User: A tryptophan sits among the helices of this site, with a phenylalanine, leucines and arginines nearby. The target is a MarR-family DNA-binding transcriptional regulator from Alphaproteobacteria, possibly just one domain of it.

Target sequence: MLATLFNTVPALVHDITRQVRYRFDARTRTIGVTRPQWRVLLVIARLDRPSQSEVAELLEVERITLCRMVDRLAEIGLVERRADPADRRVWRLHLTDKALPLIDRLSAIGEELESELLSVLTLEERDTLTDLLTRLRAGMASRDEDSAAADRNRAVA

Starting nanobody: QVQLVESGGGLAKPGGSLRLSCVATGTISRIDIMGWYRQAPGKDRELVAEILNDGNIKYADSVKGRFTISRDDAKNAVYLQMSDLKSEDTAVYYCNIRKFVSINGEPGYLNYWGQGTRVTVSS

The two are predicted to dock like this:
């Protein structure tokens, strides 16, 4: 009863996210990588051959911390360092073939949890929820642009 | 395990045509991007064409109007119809598929590559 007093949309989204994270970590405990480690793998996948500096910046970790994580991932065969052909002082990070099935398995566990979460909703309701959340996100971007335009108009006046 | 099986490469004369095919085997759900890249000797691999699951298509400028990409989601297949072939189209052509993934709210991609199929255009 008391928990329902905070049923604002942001509060619900936050609580759902936290609950999914907790359950995901429990299910993936035996996979052989920690949450910080698989986050590094995903960033490498997303940025396509990034430098260590680029990965450290996006993850908001110190470069020495990232270096140690990459060393460990390389030791277990999930990441390789290769010299940048244009600047050999720069190391580019590559996922190995061994990393792809691991990422796919982690993603499948996440999809399973998502399906369990959404099981209380019909397929139509799930589509509607996605549409509504997408519109909220787009509306925030539009307000930023409209605010910038309004500011320019005021400055002219 | 996902494997890409490419076919349709070979020798062609200038002005000729070839049709490349690529089928993803194994268990894979929803593929977001399917495409073709090529690598000529001594050059970097470059995008030729890609097609998204919403039907949006992108072509390299050098192949626009000559090449056509299509996909068949029921077969997990992507095709490249190459027409009006030129000697500069000579390269190894690689099938590429990408699946967007989300791990506990964190976005990423899975990239899968074919072994490559050689296309030679000789006068």
């Amino acid at each position: 009863m008391l928990a329902t007093l905070f049923n604002t949309v942001p509060a619900l989204v936050h609580d759902i996210t936290r609950q999914v994270r907790y359950r995901f970590d429990a299910r993936t405990r035996t996979i052989g990588v920690t949450r910080p480690q698989w986050r590094v793998l995903l960033v490498i996948a997303r940025l396509d051959r990034p430098s260590q500096s680029e990965v450290a910046e996006l993850l908001e970790v110190e470069r020495i911390t990232l270096c140690r994580m990459v060393d460990r991932l390389a030791e277990i065969g999930l990441v390789e360092r290769r010299a940048d052909p244009a600047d050999r002082r720069v190391w580019r990070l590559h996922l190995t073939d061994k990393a792809l099935p691991l990422i796919d398995r982690l993603s499948a566990i996440g999809e399973e949890l998502e399906s369990e979460l959404l099981s209380v909703l019909t397929l139509e309701e799930r589509d509607t929820l996605t549409d509504l959340l997408t519109r909220l996100r787009a509306g925030m971007a539009s307000r930023d642009e409209d605010s910038a335009a309004a500011d320019r108009n005021r400055a002219v006046a | 395990q996902v494997q890409l099986v490419e076919s349709g490469g070979g020798l062609a004369k200038p002005g000729g045509s070839l049709r490349l095919s690529c089928v993803a085997t194994g268990t894979i759900s929803r593929i977001d991007i399917m495409g073709w890249y090529r690598q000529a000797p001594g050059k970097d691999r470059e995008l030729v064409a890609e097609i998204l699951n919403d039907g949006n298509i992108k072509y390299a400028d050098s192949v626009k109007g000559r090449f056509t990409i299509s996909r068949d989601d029921a077969k997990n297949a992507v095709y490249l119809q190459m027409s009006d072939l030129k000697s500069e189209d000579t390269a190894v052509y690689y099938c590429n598929i990408r699946k967007f993934v989300s791990i506990n709210g964190e976005p990423g991609y899975l990239n899968y590559w074919g072994q490559g199929t050689r296309v030679t255009v000789s006068s």

How do they meet?

Reply: Every structure and binding effect here is a prediction, since none of these binders has been made or tested. Numbering is sequential along each chain, without an antibody scheme.

The binder uses its CDR3 loop. Its Ile103 nestles among target Phe24, Trp38, Leu42, Leu106 and Ser107, and its Glu106 forms a salt bridge with target Arg39.

User: What does replacing binder Leu110 with Pro do?

Reply: The modelled interaction gets weaker. Leucine rests against target Ile103 and Asp104, while the proline candidate has no reliable placement. Proline's short ring and restricted backbone may suit this spot poorly.

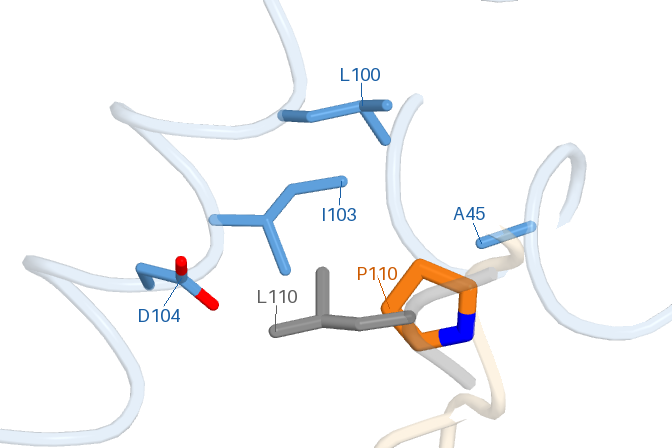
Binder Leu110 to Pro near target Ile103 and Asp104, with the old side chain gray, the new one orange and target residues blue. Only one of the repeated predictions is pictured each time, with dashes for its possible hydrogen bonds; the discussion ignores those that don't recur across predictions.

User: And binder Tyr109 to Thr?

Reply: Predicted affinity falls sharply. The tyrosine lies against target Arg46, a contact that may matter in this version of the loop, but the candidate's position is too uncertain to tell.

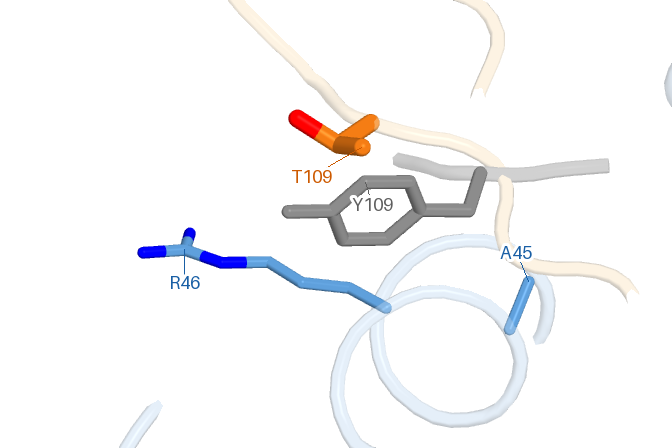
Binder Tyr109 to Thr beside target Ala45 and Arg46.

User: What about binder Val101 to Thr, Glu106 to Asp and Gly108 to Ser together?

Reply: That scores far below the running best, which is still the starting design. Valine contacts target Ser107, glutamate reaches Trp38 and Arg39, and glycine grazes Leu42. Aspartate's shorter reach could strain the salt bridge, but with no dependable pose, no single replacement can be blamed.

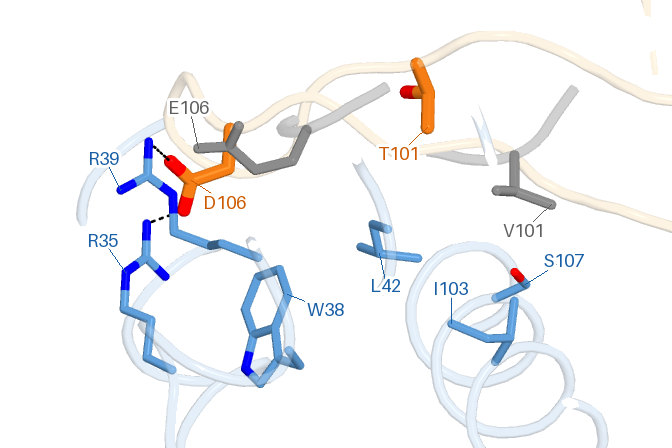
Binder Glu106 to Asp and Val101 to Thr, with target Trp38, Arg39 and Ser107.

User: Binder Ser102 to Trp, Glu106 to Tyr and Asn111 to Trp?

Reply: The modelled interaction gets much weaker. Large rings replace light contacts with target Ser107 and Leu100, and the charge that pairs with Arg39 disappears. Either bulk or lost charge could be responsible, as the candidate cannot be placed with confidence.

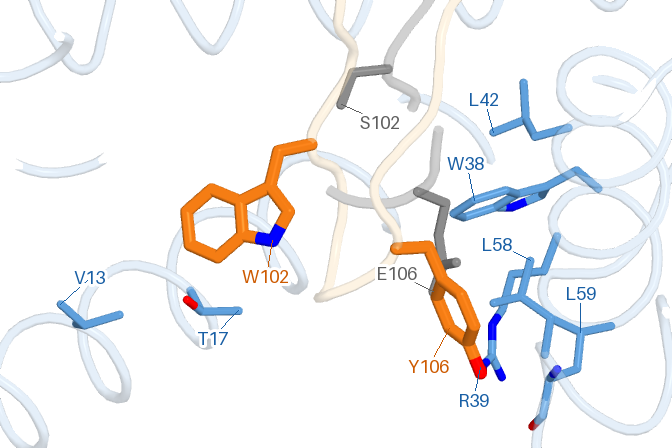
Binder Glu106 to Tyr and Ser102 to Trp, with target Trp38, Arg39 and Leu42.

User: How does binder Pro107 to Gly fare?

Reply: Predicted affinity rises, making this the running best. Both residues only brush target Leu42 and Arg46, so contacts don't explain the gain. Glycine may let the loop settle more comfortably.

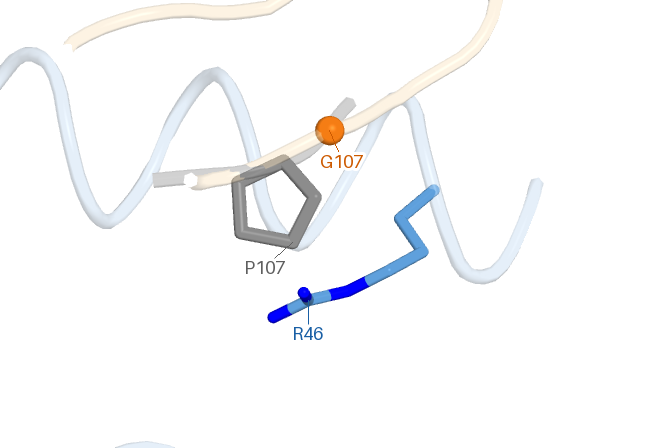
Binder Pro107 to Gly near target Arg46.

User: Then binder Asn104 to Leu, Tyr109 to Thr and Asn111 to Gln?

Reply: The modelled interaction gets stronger, and all three carry forward. Asparagine 104 touches target Phe24 and hydrogen-bonds to Arg35, whereas leucine lies against both Phe24 and Trp38, a plausible hydrophobic match. Binder positions 109 and 111 stay peripheral. Elsewhere, binder Lys99 meets target Asp104, and binder Glu106 gains a salt bridge to target Arg35. The credit belongs to the group, though Thr109 is evidently acceptable in this altered loop.

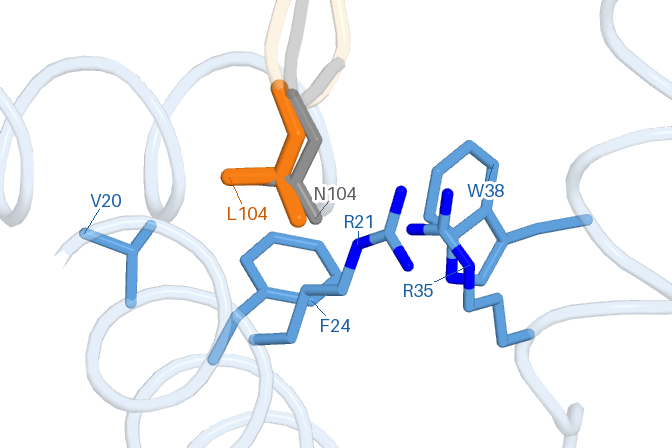
Binder Asn104 to Leu among target Phe24, Arg35 and Trp38.

User: What happens with binder Ser29 to Asp, in CDR1?

Reply: It scores about level with the running best and is not kept. Serine has no lasting target contact. Aspartate brings a like charge near target Asp104, and binder Glu106 loses its bridge to target Arg35, with little apparent cost.

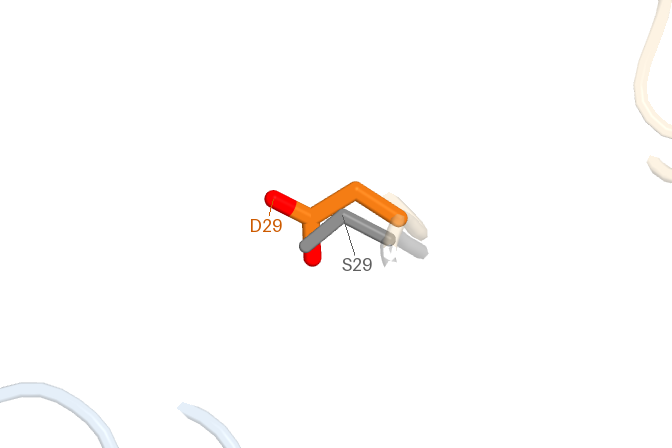
Binder Ser29 to Asp, with no target residue close enough to draw.

User: Binder Arg30 to Ala, Leu110 to Asn and Tyr112 to Ile?

Reply: Predicted affinity falls steeply. Alanine gives up arginine's salt bridge with target Glu111. Position 110 moves from target Ile103 and Asp104 to Leu100 and Ile103, setting a polar amide against hydrophobic side chains. Isoleucine keeps tyrosine's contact with target Leu100, while binder Val101 shifts from target Ser107 to Ile103. These effects cannot be separated.

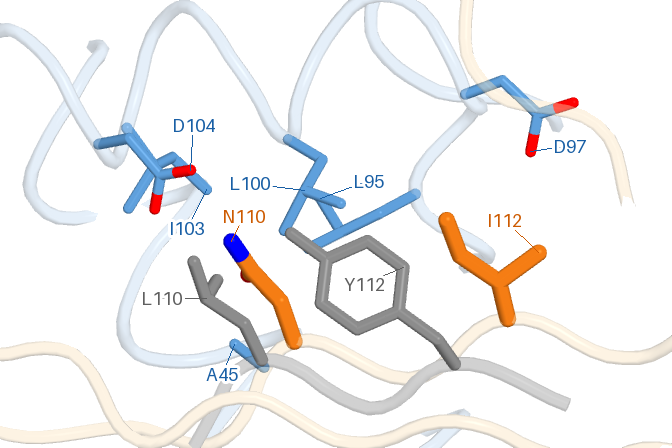
Binder Leu110 to Asn and Tyr112 to Ile, near target Leu100, Ile103 and Asp104.

User: And binder Arg98 to Lys?

Reply: This candidate scores above the running best and takes its place. Neither residue contacts the target consistently, so the interface offers no explanation. An indirect effect on CDR3 is possible.

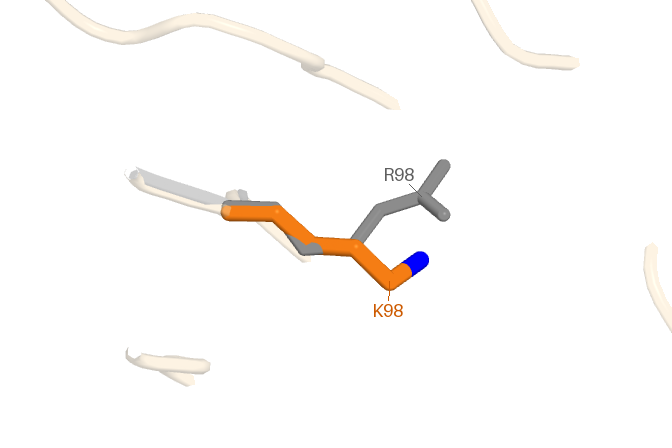
Binder Arg98 to Lys, with no target residue within drawing range.

User: Binder Thr109 to Val?

Reply: Predicted affinity hardly moves, so threonine stays. These similarly shaped residues both skim target Ala45 and Arg46, suggesting the hydroxyl matters little. Binder Leu110 loses a contact with target Leu100.

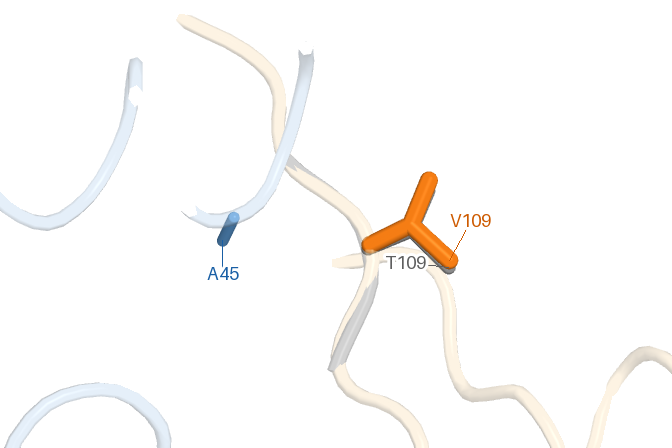
Binder Thr109 to Val beside target Ala45.

User: What about binder Ser102 to Thr?

Reply: The modelled interaction is essentially unchanged, and serine remains. The hydrogen bond to target Ser107 comes from the binder's backbone, which either residue supplies. Binder Leu110 again slips off target Leu100.

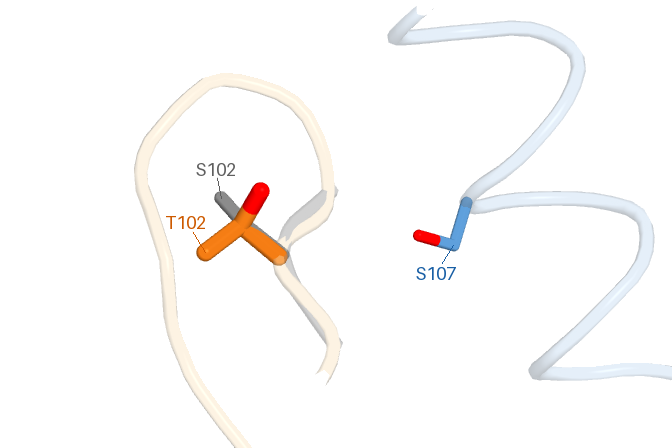
Binder Ser102 to Thr next to target Ser107.

User: Suppose binder Leu104 to Asn, Gly107 to Pro and Thr109 to Tyr restore those starting residues?

Reply: The result scores far below the running best. Asparagine keeps target Phe24 and Trp38 and hydrogen-bonds to Arg35. Tyrosine leans on target Arg46 and bonds to its backbone, while proline stays at the fringe. Added hydrogen bonds thus don't guarantee a better prediction, and the contacts leave the drop unexplained.

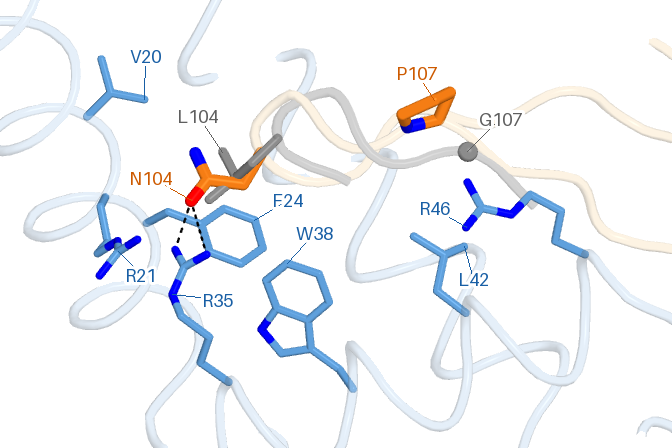
Binder Leu104 to Asn and Gly107 to Pro, with target Phe24, Arg35, Trp38 and Arg46.

User: How about binder Ile103 to Leu?

Reply: The modelled interaction gets far weaker. Leucine keeps target Phe24, Trp38 and Leu106 but loses Leu42 and Ser107. The pose shifts, and binder Leu110 leaves target Leu100. Since these side chains are isomers, the pocket appears to prefer isoleucine's branching close to the backbone.

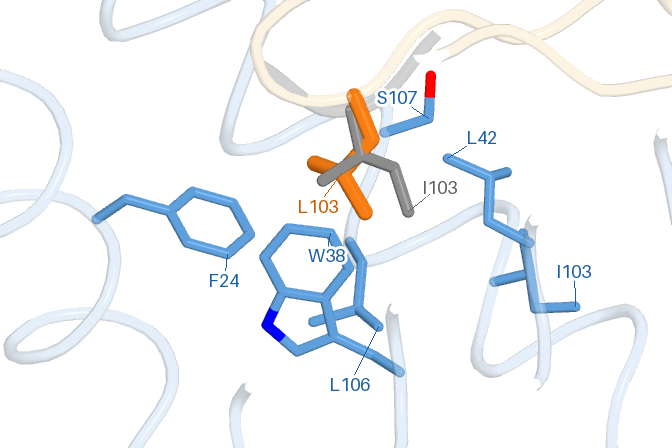
Binder Ile103 to Leu among target Phe24, Trp38, Leu42, Leu106 and Ser107.

User: Binder Lys99 to Tyr?

Reply: Predicted affinity falls a long way. Lysine's salt bridge with target Asp104 becomes a hydrogen bond, and the ring also meets Leu100. Neighbors rearrange: binder Leu110 trades target Ile103 and Asp104 for Ala45, and binder Val101 leaves target Ser107 for Ile103. The lost charge pair and displaced packing probably both contribute.

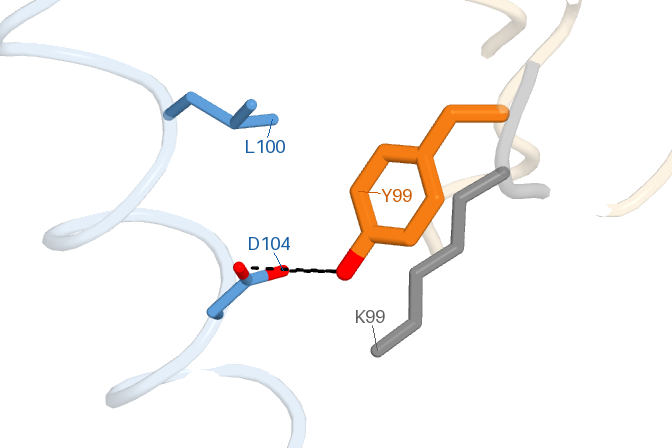
Binder Lys99 to Tyr near target Leu100 and Asp104.

User: And binder Leu104 to Phe?

Reply: The two score about the same, so leucine is retained. The ring keeps target Phe24 and exchanges Trp38 for Val20 and Gly110. This spot seems to accept either hydrophobic shape.

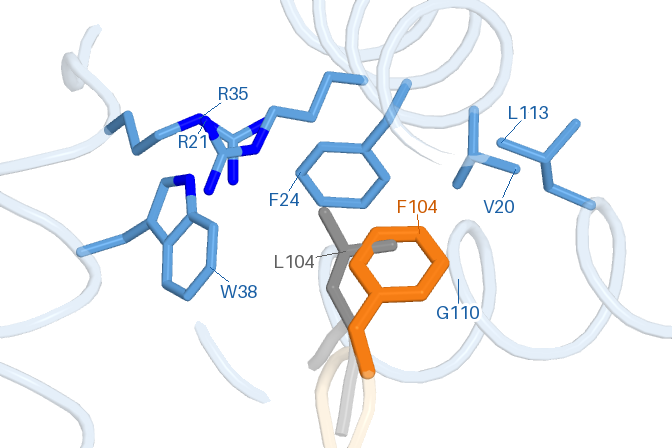
Binder Leu104 to Phe, with target Val20, Phe24, Trp38 and Gly110.

User: What does binder Leu110 to Phe do?

Reply: The modelled interaction gets weaker. Phenylalanine keeps target Leu100 and Ile103, adds Ala45 and Leu95, and loses Asp104. Despite new contacts elsewhere, binder Val101 parts from target Ser107 and binder Leu104 from target Trp38. The larger ring may nudge the loop out of its seat.

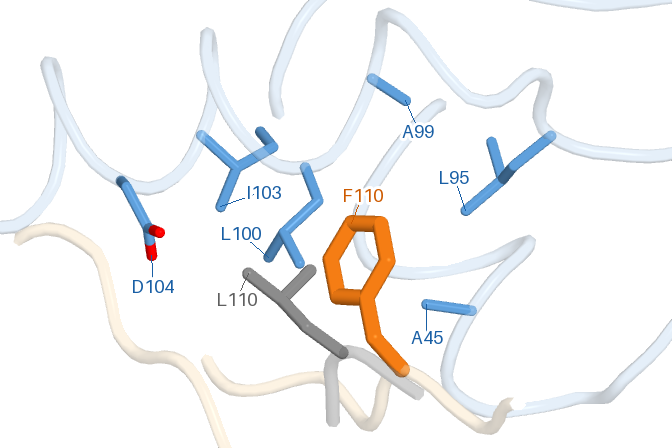
Binder Leu110 to Phe among target Ala45, Leu95, Leu100, Ile103 and Asp104.

User: Binder Thr109 to Tyr, by itself?

Reply: Predicted affinity falls. Both residues merely graze target Ala45 and Arg46, so contacts give no reason. The starting loop favors tyrosine and this one threonine, so the preference seems to depend on the rest of the binder.

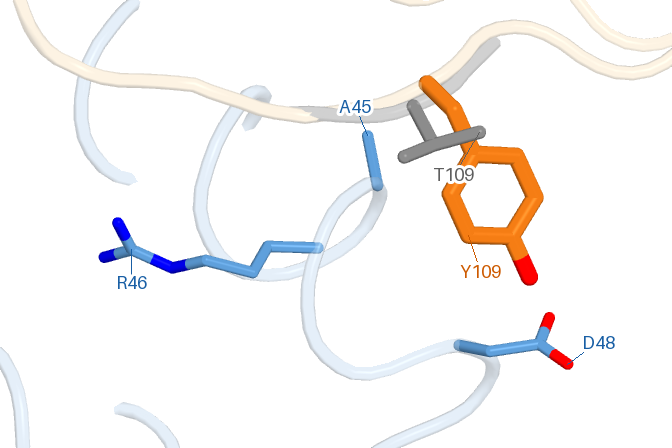
Binder Thr109 to Tyr near target Ala45, Arg46 and Asp48.

User: What about binder Val101 to Gly?

Reply: It scores far below the running best. Glycine removes the side chain resting on target Ser107 and may loosen the loop, although no trustworthy pose emerges to confirm that.

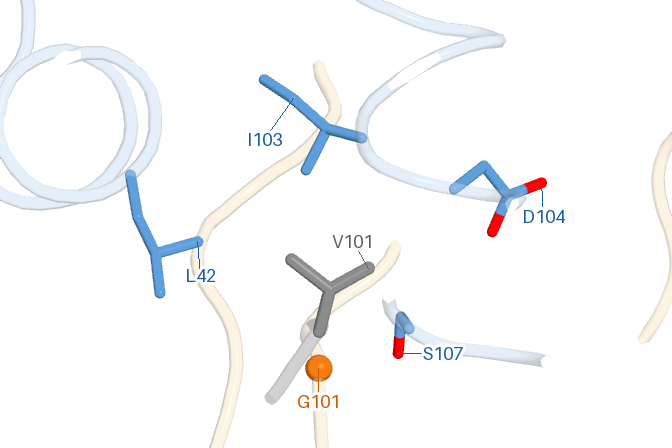
Binder Val101 to Gly, overlaid on the earlier design's pose, with target Ile103, Asp104 and Ser107.

User: Which design comes out best overall?

Reply: The one carrying binder Arg98 to Lys, Asn104 to Leu, Pro107 to Gly, Tyr109 to Thr and Asn111 to Gln. It scores far above the start, with moderate confidence in its predicted interface.

Final sequence: QVQLVESGGGLAKPGGSLRLSCVATGTISRIDIMGWYRQAPGKDRELVAEILNDGNIKYADSVKGRFTISRDDAKNAVYLQMSDLKSEDTAVYYCNIKKFVSILGEGGTLQYWGQGTRVTVSS

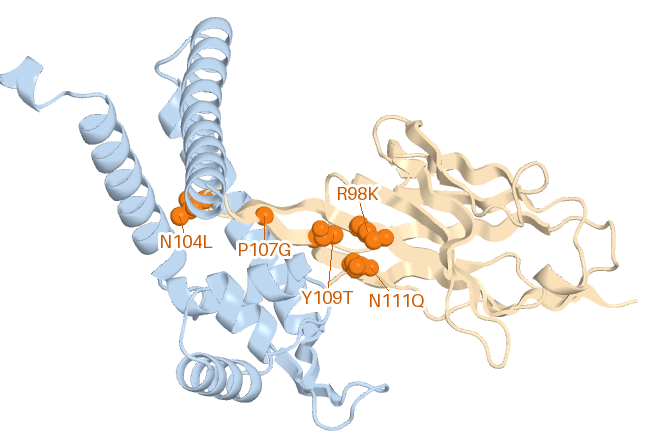
The whole final complex, with the target pale blue, the binder pale orange and side chains that differ from the start as orange spheres.

User: What does this target want from a binder?

Reply: The predictions favor a hydrophobic CDR3 core: binder Ile103 in the pocket around target Phe24 and Trp38, leucine or phenylalanine at 104 beside it, Val101 against target Ser107, and Leu110 against target Leu100, Ile103 and Asp104.

Complementary charges surround it, pairing binder Lys99 with target Asp104, binder Glu106 with target Arg39, and binder Arg30 with target Glu111. Only the first of these is probed by a lone replacement. Within the binder's loop, the predictions also favor Lys98, Gly107, serine or threonine at 102, and, in the final setting, threonine or valine at 109.

They argue against reshaping binder Ile103, stripping Val101 to glycine, exchanging Lys99 for tyrosine, or putting proline or phenylalanine at 110.